Designing a Minibinder for a Mixed Greasy and Acidic Surface on a Cyanobacterial Acetyltransferase

The target is an acetyltransferase from Cyanophyceae, and the sequence shown may be one domain of it. The binder is a minibinder of 90 residues. Every structure and every outcome below is computed, not measured, so whether any of these designs binds in reality remains unknown.

Target sequence: MLVLSQATIHQLSTLLEQSECSEIVGFLLPESEAIAPRFLLEFVVNQLSQDPENSFWWSPRLIVVDQLIVGMCGFKSPPDTAGSVEIGYGIVPSQQRRGFATQAVGLLVKEGFSKSEVQTIVAYTTPSNAASWRVLEKNKFVRVRSKIDPDDGEVWSWRKPR

Starting binder sequence: MRRRRRYRLIMSVESFREAVYNFAKKNGFTLYQALRAVAKVMGLSPDEFEEFKRAFDDDEALYEFLSEYYEEDEDLLQEVMFFFKRRYWR

A model of the two together, with the target as the first chain:
Amino acid sequence: MLVLSQATIHQLSTLLEQSECSEIVGFLLPESEAIAPRFLLEFVVNQLSQDPENSFWWSPRLIVVDQLIVGMCGFKSPPDTAGSVEIGYGIVPSQQRRGFATQAVGLLVKEGFSKSEVQTIVAYTTPSNAASWRVLEKNKFVRVRSKIDPDDGEVWSWRKPR
Amino acid sequence: MRRRRRYRLIMSVESFREAVYNFAKKNGFTLYQALRAVAKVMGLSPDEFEEFKRAFDDDEALYEFLSEYYEEDEDLLQEVMFFFKRRYWR
């Protein structure tokens, strides 16, 4: 059974201190696979410290299958004034191709729409990352337009309205 | 200004370099293309960009470059880190 667990600042700090630890507070970590790069963990710990009232939005979700953390997902920031919120997700390589990202995004979408201010959930993918955009298709996101971002090249934009 | 973000404002060169490499890999960029995108976010002049490129592969030089650039408020570092965060899971 796959669940999302909202990470605490303590769990995130433990991940920063121990890149090869075998567990954090009640969950097992994959052997020799980081669930997130250090820069992401540093950023999130900082955001939680500065803006704890928005922890629902800043805290990543640990993707957990049978006590094993298989990945991480979450909202990239609080919703904007139009009620749009962006999501991201990733599964460690050894646990990919098992439908976990699809299930995790489904749960994350439910969490996002539990907040009345959210009107649309958005995501962005590169065209070459078929694993990522197929997850969005399976969750009934609609690709709306391709935009060439000066800093990213071609990026596909995806929306799921309330 | 408070020092609420002090421990996160002293960004390690290892984390900065990791973020640049991850950004490059995710977008299929050469290192040059990635550094140019980052330099735009940092607001670097052409001369500063050349210095940034020369410094990137040397821990001491990169530390000195980033320290000089981030001598100002932590907001500049936050913008760069947010740029990397938004793009990590694409």

The site poses a chemical problem, because two kinds of surface lie side by side. One is nonpolar, formed by target residues such as Pro37, Phe39, Leu40 and Phe43. The other is acidic, with target Glu86, Asp149, Asp151, Asp152 and Glu154. A binder must cover the first without wasting polar groups and answer the charges of the second. The starting design approaches mainly with helix 1 (including Ser15 to Asn27) and helix 5 (including Gln78 to Trp89). It is the first lead, and each design below changes the current lead.

Design 1. The substitution is arginine in place of Phe82, on helix 5. This design is expected to be a far weaker binder, so the starting design remains the current lead. Phe82 packs against target Phe43 and Ser77. With arginine there, the prediction no longer settles on a reliable binding arrangement, so there are no new contacts to compare. The old contacts alone do not explain so large a drop.

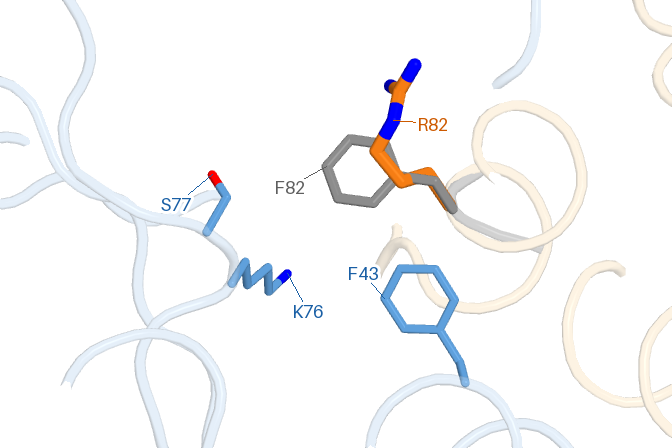
Arginine in place of binder Phe82, laid onto the earlier design's pose, near target Phe43, Lys76 and Ser77; the old side chain is gray, the new one orange and the target residues blue. Dashes in these pictures mark polar contacts in a single prediction; the text follows the consensus of the predictions, so the two can differ.

Design 2. Two substitutions come together: lysine in place of Arg8 and alanine in place of Phe29, both in loops. Computed binding is essentially unchanged, and the lead stays. Position 8 has no lasting contact with the target before or after. Phe29 rests on target Asp151, and alanine gives that up, while binder Phe82 gains a contact with target Trp58. Perhaps a nonpolar ring gains little from a charged aspartate, so its loss costs little.

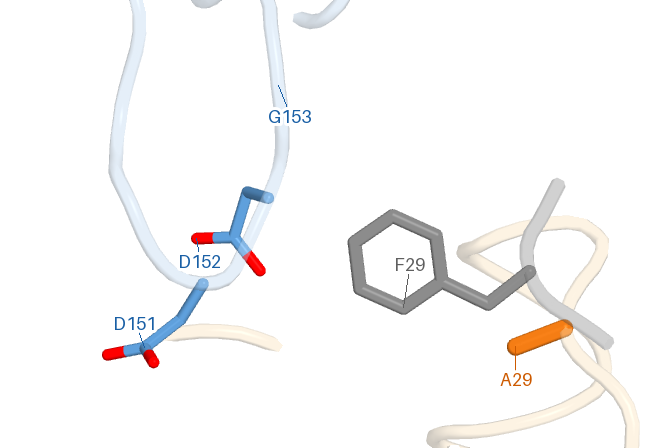
Alanine in place of binder Phe29, near target Asp151, Asp152 and Gly153.

Design 3. Four substitutions are made: glutamine in place of Glu18, alanine in place of Asn27, leucine in place of Gln78 and glutamine in place of Phe83. The first two lie on helix 1, the others on helix 5. The design falls far behind in the prediction and is not carried forward. In the lead, Glu18 packs on target Pro37 and Phe39, and its side chain hydrogen-bonds to the backbone of Arg38 and Phe39. Asn27 touches Asp152, Gln78 hydrogen-bonds to Asn46 and Gln47, and Phe83 only grazes Asp151. None of these contacts can be placed reliably afterwards. Losing several polar partners at once may hurt, but the four effects cannot be separated.

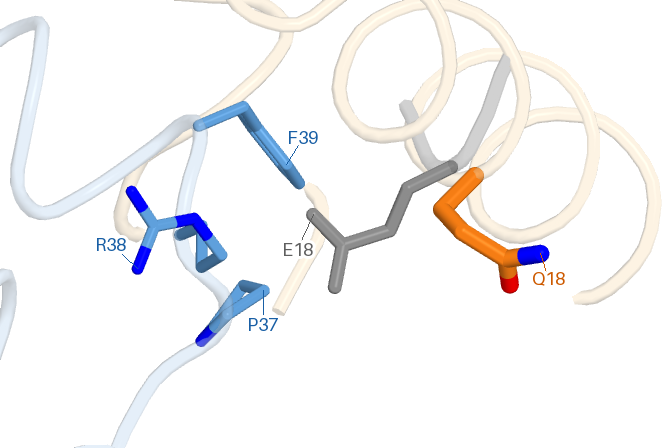
Glutamine in place of binder Glu18, laid onto the earlier design's pose, near target Pro37, Arg38 and Phe39.

Design 4. Histidine in place of Phe83, on helix 5, is the only substitution. It is computed to be strongly unfavorable, and the lead is unchanged. Phe83 makes only a marginal contact with target Asp151, and the variant has no trustworthy pose. So small a contact does not account for so large a loss, and the cause stays open.

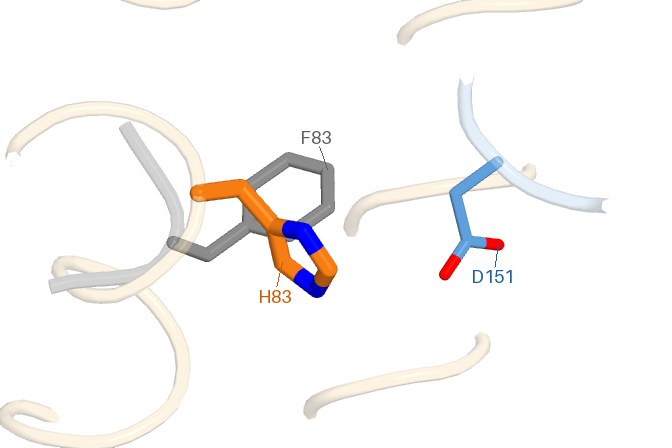
Histidine in place of binder Phe83, laid onto the earlier design's pose, near target Asp151.

Design 5. This design has leucine in place of Tyr7, aspartate in place of Lys26, tyrosine in place of Arg87 and lysine in place of Arg90. Computed binding goes down sharply, and the lead stays. Tyr7 and Lys26 have only slight contacts, with target Asn46 and Thr126. Arg87 and Arg90 matter more on paper: both form salt bridges with Asp152, and Arg90 also packs on Tyr124 and hydrogen-bonds through its backbone to Asn129. Removing positive charge beside an acidic surface is a plausible cost, though no single substitution can be blamed.

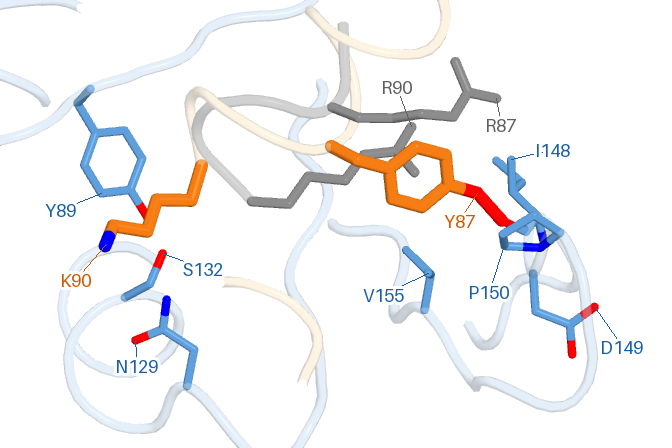
Lysine in place of binder Arg90 and tyrosine in place of binder Arg87, near target residues including Tyr89, Asn129, Asp149 and Val155.

Design 6. Asparagine replaces Arg5, in a loop, and aspartate replaces Tyr88, on helix 5. The outcome is a large predicted loss, and the design is set aside. Arg5 has no lasting target contact, whereas Tyr88 packs on target Pro37, Phe39 and Leu40. A small, charged aspartate is a poor match for that nonpolar group, which may contribute, although the two changes are untested apart.

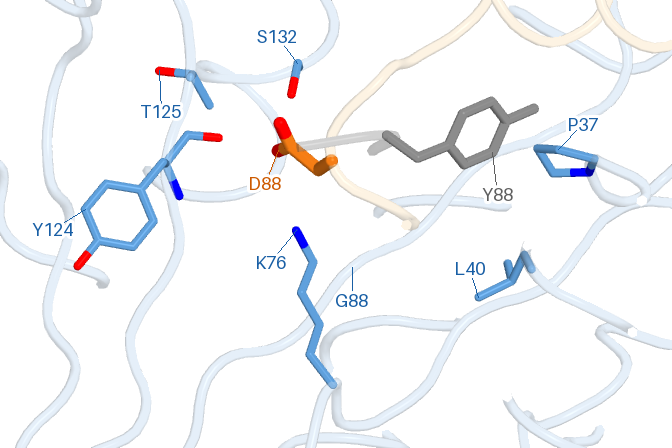
Aspartate in place of binder Tyr88, near target residues including Pro37, Leu40, Lys76 and Tyr124.

Design 7. Arginine in place of Asn27, on helix 1, is the sole substitution. It comes ahead in the prediction by a clear margin and becomes the current lead. Asn27 merely packs on target Asp152. Arg27 keeps that packing and adds a salt bridge to Asp152 and a side-chain hydrogen bond to its backbone, while binder Arg90 gains a salt bridge with target Glu86. The likely reason is charge: a positive side chain now faces an acidic residue.

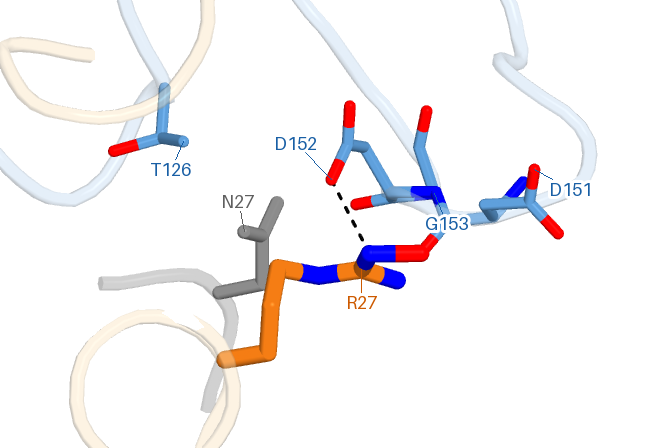
Arginine in place of binder Asn27, near target Thr126, Asp151, Asp152 and Gly153.

Design 8. Proline replaces Ser12, in the loop before helix 1. Computed binding stays about level, so the lead from Design 7 is kept. Ser12 hydrogen-bonds to target Glu42 with both its backbone and its side chain. Pro12 can only pack on Glu42, but neighboring Met11 now packs on target Phe39 and Glu42. The new packing may offset the lost hydrogen bonds.

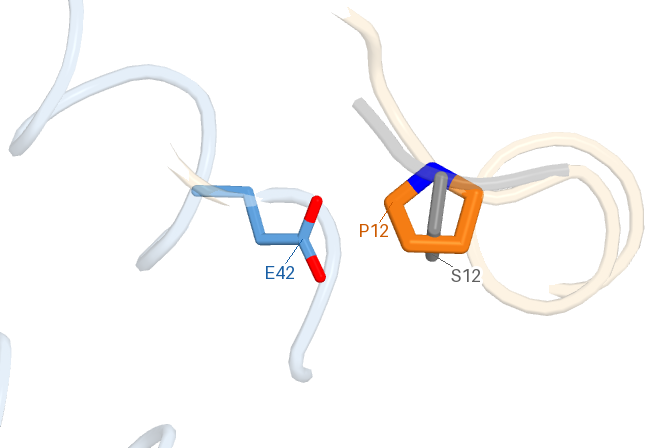
Proline in place of binder Ser12, near target Glu42.

Design 9. Tyrosine replaces both Phe23, on helix 1, and Trp89, on helix 5. The pair is expected to be a stronger binder, and it becomes the current lead. Phe23 barely meets target Asp151 and Asp152; Tyr23 hydrogen-bonds to the backbone of Asp151. Trp89 packs on Leu40, Met72, Cys73, Gly88 and Tyr89. Tyr89 of the binder keeps Leu40, Gly88 and Tyr89 of the target, gains Gly90, and gives up Met72 and Cys73. Tyrosine remains aromatic while adding a polar hydroxyl, which may suit this mixed surface, but the two positions share the credit.

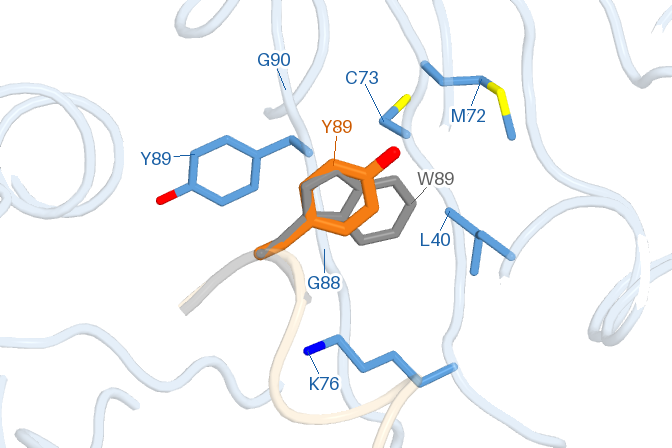
Tyrosine in place of binder Trp89, near target residues including Leu40, Met72, Gly88 and Tyr89.

Design 10. Four substitutions enter: glutamine in place of Ser12, serine in place of Ala19, leucine in place of Arg27 and tyrosine in place of Arg86. The design is computed to be strongly unfavorable, and the lead holds. In that lead, Ser12 hydrogen-bonds to target Glu42 and Ala19 packs on Phe39. Arg27 packs on Asp152 and hydrogen-bonds to the backbone of Pro150 and Asp151. Arg86 forms a salt bridge with Glu86 and a backbone hydrogen bond to Lys76. Two positive charges disappear from an acidic neighborhood, a reasonable suspect, but the group cannot be divided.

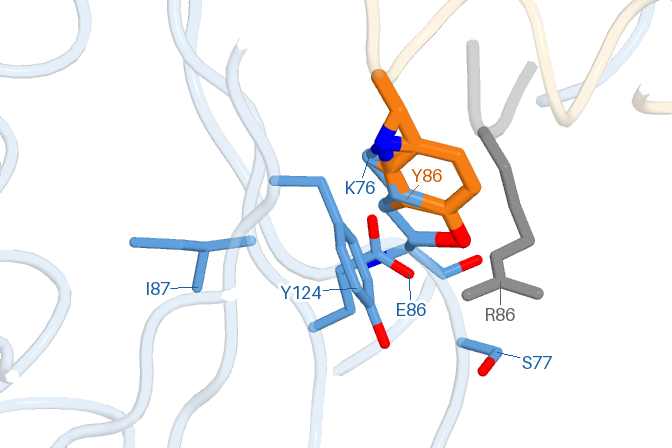
Tyrosine in place of binder Arg86, near target residues including Lys76, Glu86 and Tyr124.

Design 11. The substitutions are glutamate in place of Asn22, arginine in place of Phe82, valine in place of Lys85 and methionine in place of Arg90. Together they are predicted to bind better, and this design is the new lead. Glu22 still packs on target Phe39, and Arg82 on Phe43. Val85 keeps its packing on Leu40, Phe43 and Lys76 but loses a hydrogen bond to the Lys76 backbone. Met90 gives up salt bridges with Glu86 and Asp152, yet packs on Tyr124, Thr125, Thr126 and Val155 and hydrogen-bonds through its backbone to Asn129. Broader nonpolar contact at position 90 may help, though nothing isolates it. Arginine at 82, so costly alone in the starting design, is tolerated in this company.

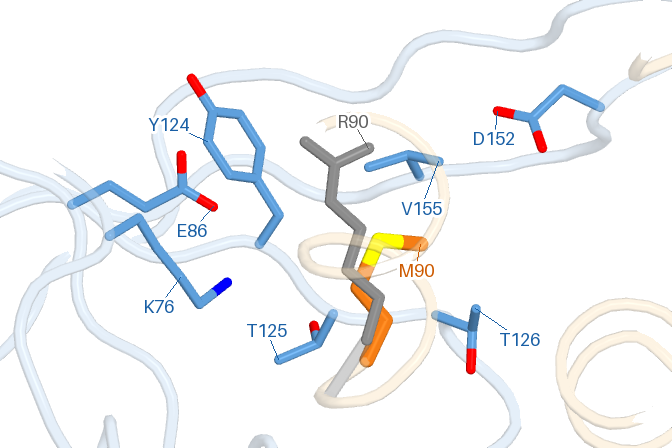
Methionine in place of binder Arg90, near target residues including Glu86, Tyr124, Thr125 and Val155.

Design 12. Asparagine replaces Glu18, on helix 1, and glutamine replaces Leu35, on helix 2. This design comes out behind in the prediction, and the lead is retained. Glu18 packs on target Pro37, Arg38 and Phe39, and its side chain hydrogen-bonds to the backbone of Arg38 and Phe39. Asn18 keeps no steady contact, and binder Ser12 loses its side-chain hydrogen bond to Glu42. Leu35 has no lasting contact either way. The shorter asparagine may simply not reach, although the second change leaves some doubt.

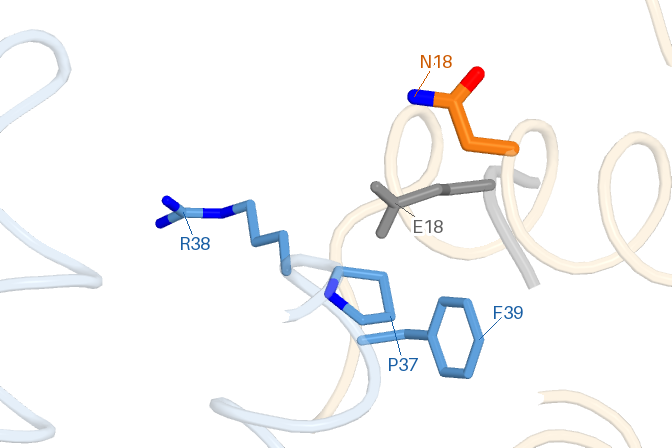
Asparagine in place of binder Glu18, near target Pro37, Arg38 and Phe39.

Design 13. Serine in place of Arg87, on helix 5, is tested alone. Computed binding goes down, and the lead does not change. Arg87 forms a salt bridge with target Asp152; Ser87 makes no steady contact. Arg27 also loses its salt bridge with Asp152 and its hydrogen bond to the backbone of Glu154, and Phe83 no longer packs on Asp152. The likeliest reason is the missing positive charge, since serine is small and neutral.

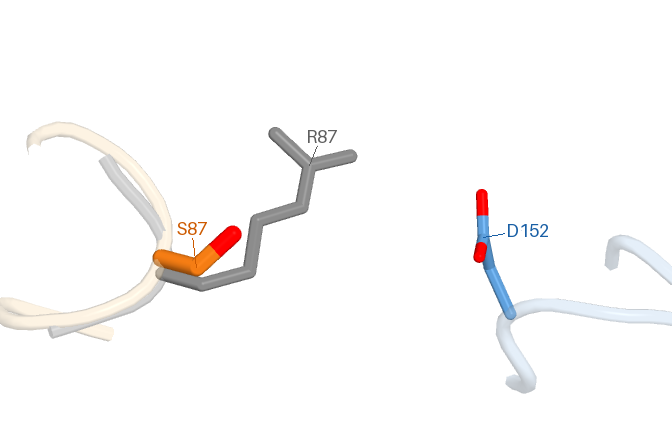
Serine in place of binder Arg87, near target Asp152.

Design 14. Arginine replaces Lys40, on helix 2, with the positive charge preserved. Even so, it is expected to be a weaker binder, and the lead stays. Lys40 both packs on target Asp151 and forms a salt bridge with it; Arg40 keeps only the salt bridge. Arg87 gains a salt bridge with Asp149, and Arg86 a backbone hydrogen bond to Lys76. Against that, Arg27 loses contacts with Thr126 and the Glu154 backbone, and Phe29 loses Asp152. Arginine's larger size may disturb its surroundings; charge alone does not explain the result.

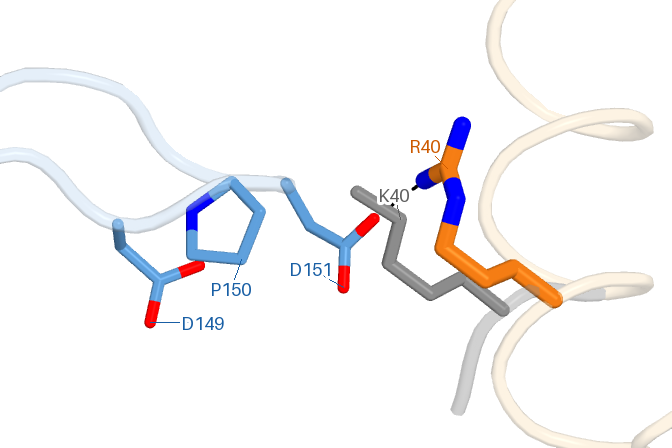
Arginine in place of binder Lys40, near target Asp149, Pro150 and Asp151.

Design 15. Methionine replaces Glu22, on helix 1, and leucine replaces Phe84, on helix 5. The combination is computed to be favorable, a plain gain, and it becomes the current lead. Glu22 packs on target Phe39; Met22 packs on both Pro37 and Phe39. Leu84 retreats to a faint touch on Phe39, where Phe84 had packed. Elsewhere, Met11 gains Phe43, Val85 trades Lys76 for Phe39, and Tyr89 gains a hydrogen bond to Lys76. An uncharged, nonpolar methionine probably suits Phe39 better than glutamate does, but the pair is never split.

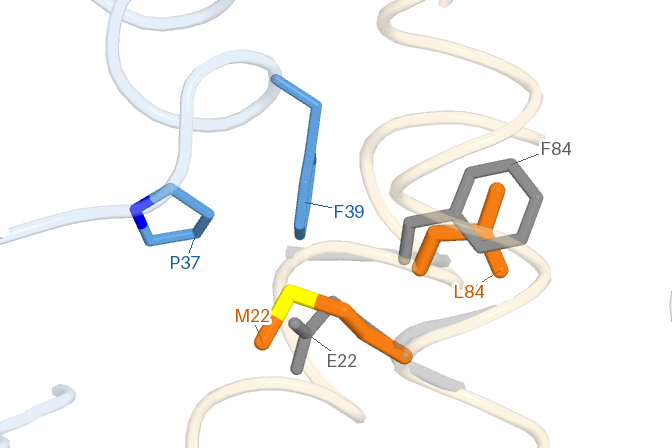
Methionine in place of binder Glu22 and leucine in place of binder Phe84, near target Pro37 and Phe39.

Design 16. Tyrosine replaces Met90, in the loop after helix 5. The prediction puts it level with the lead, which therefore stays. Met90 packs on target Tyr124, Thr125, Thr126 and Val155, with a backbone hydrogen bond to Asn129. Tyr90 keeps most of this and adds a backbone-to-backbone hydrogen bond with Thr126. Meanwhile Met22 loses Pro37 and Arg86 loses Tyr124. Both side chains are large enough to cover this patch, which may be why neither wins.

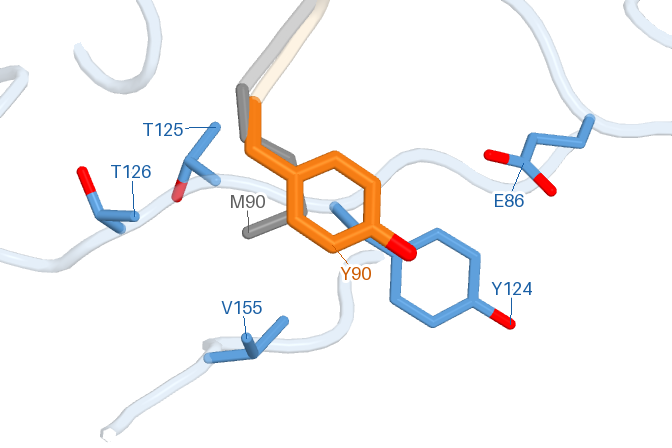
Tyrosine in place of binder Met90, near target residues including Glu86, Tyr124, Thr125 and Val155.

The overall best is Design 15, predicted to be a far stronger binder than the starting design.

Final binder sequence: MRRRRRYRLIMSVESFREAVYMYAKKRGFTLYQALRAVAKVMGLSPDEFEEFKRAFDDDEALYEFLSEYYEEDEDLLQEVMRFLVRRYYM

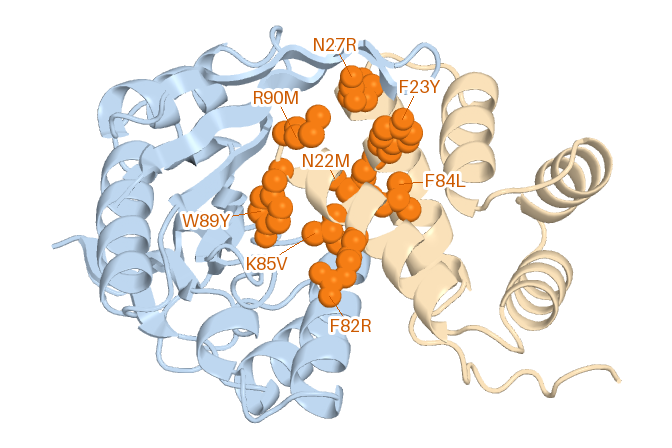
The whole final complex, with the target pale blue, the binder pale orange and the side chains that differ from the start shown as orange spheres.

What does this target want from a binder? The predictions favor nonpolar and aromatic side chains over target Pro37, Phe39, Leu40 and Phe43. In the final design, Met11, Met22, Met81, Val85 and Tyr88 serve this surface, and Tyr89 extends it toward Gly88 and Tyr89 of the target. Aspartate at 88 looks like a poor choice, though it was tried only alongside another change.

Facing the acidic residues, the predictions favor positive charge. The best-supported cases are Arg27, which improves on asparagine, and Arg87, which outperforms serine; both reach Asp152. Arg86 pairs with Glu86, but its value is inferred from a group of changes. At position 40 lysine is preferred to arginine, so the fit of a charged side chain matters as well as its sign.

Glu18 is worth keeping for its hydrogen bonds to the target backbone: both designs that replace it do worse, each with other changes present. Phe83 is also best left alone, since histidine there is predicted to be very harmful for reasons the contacts do not reveal. Position 90 accepts methionine or tyrosine equally, and position 12 accepts serine or proline. Position 82 carries a caution: arginine fails alone in the starting design yet sits within a later improvement, so a substitution should be judged in the design that holds it.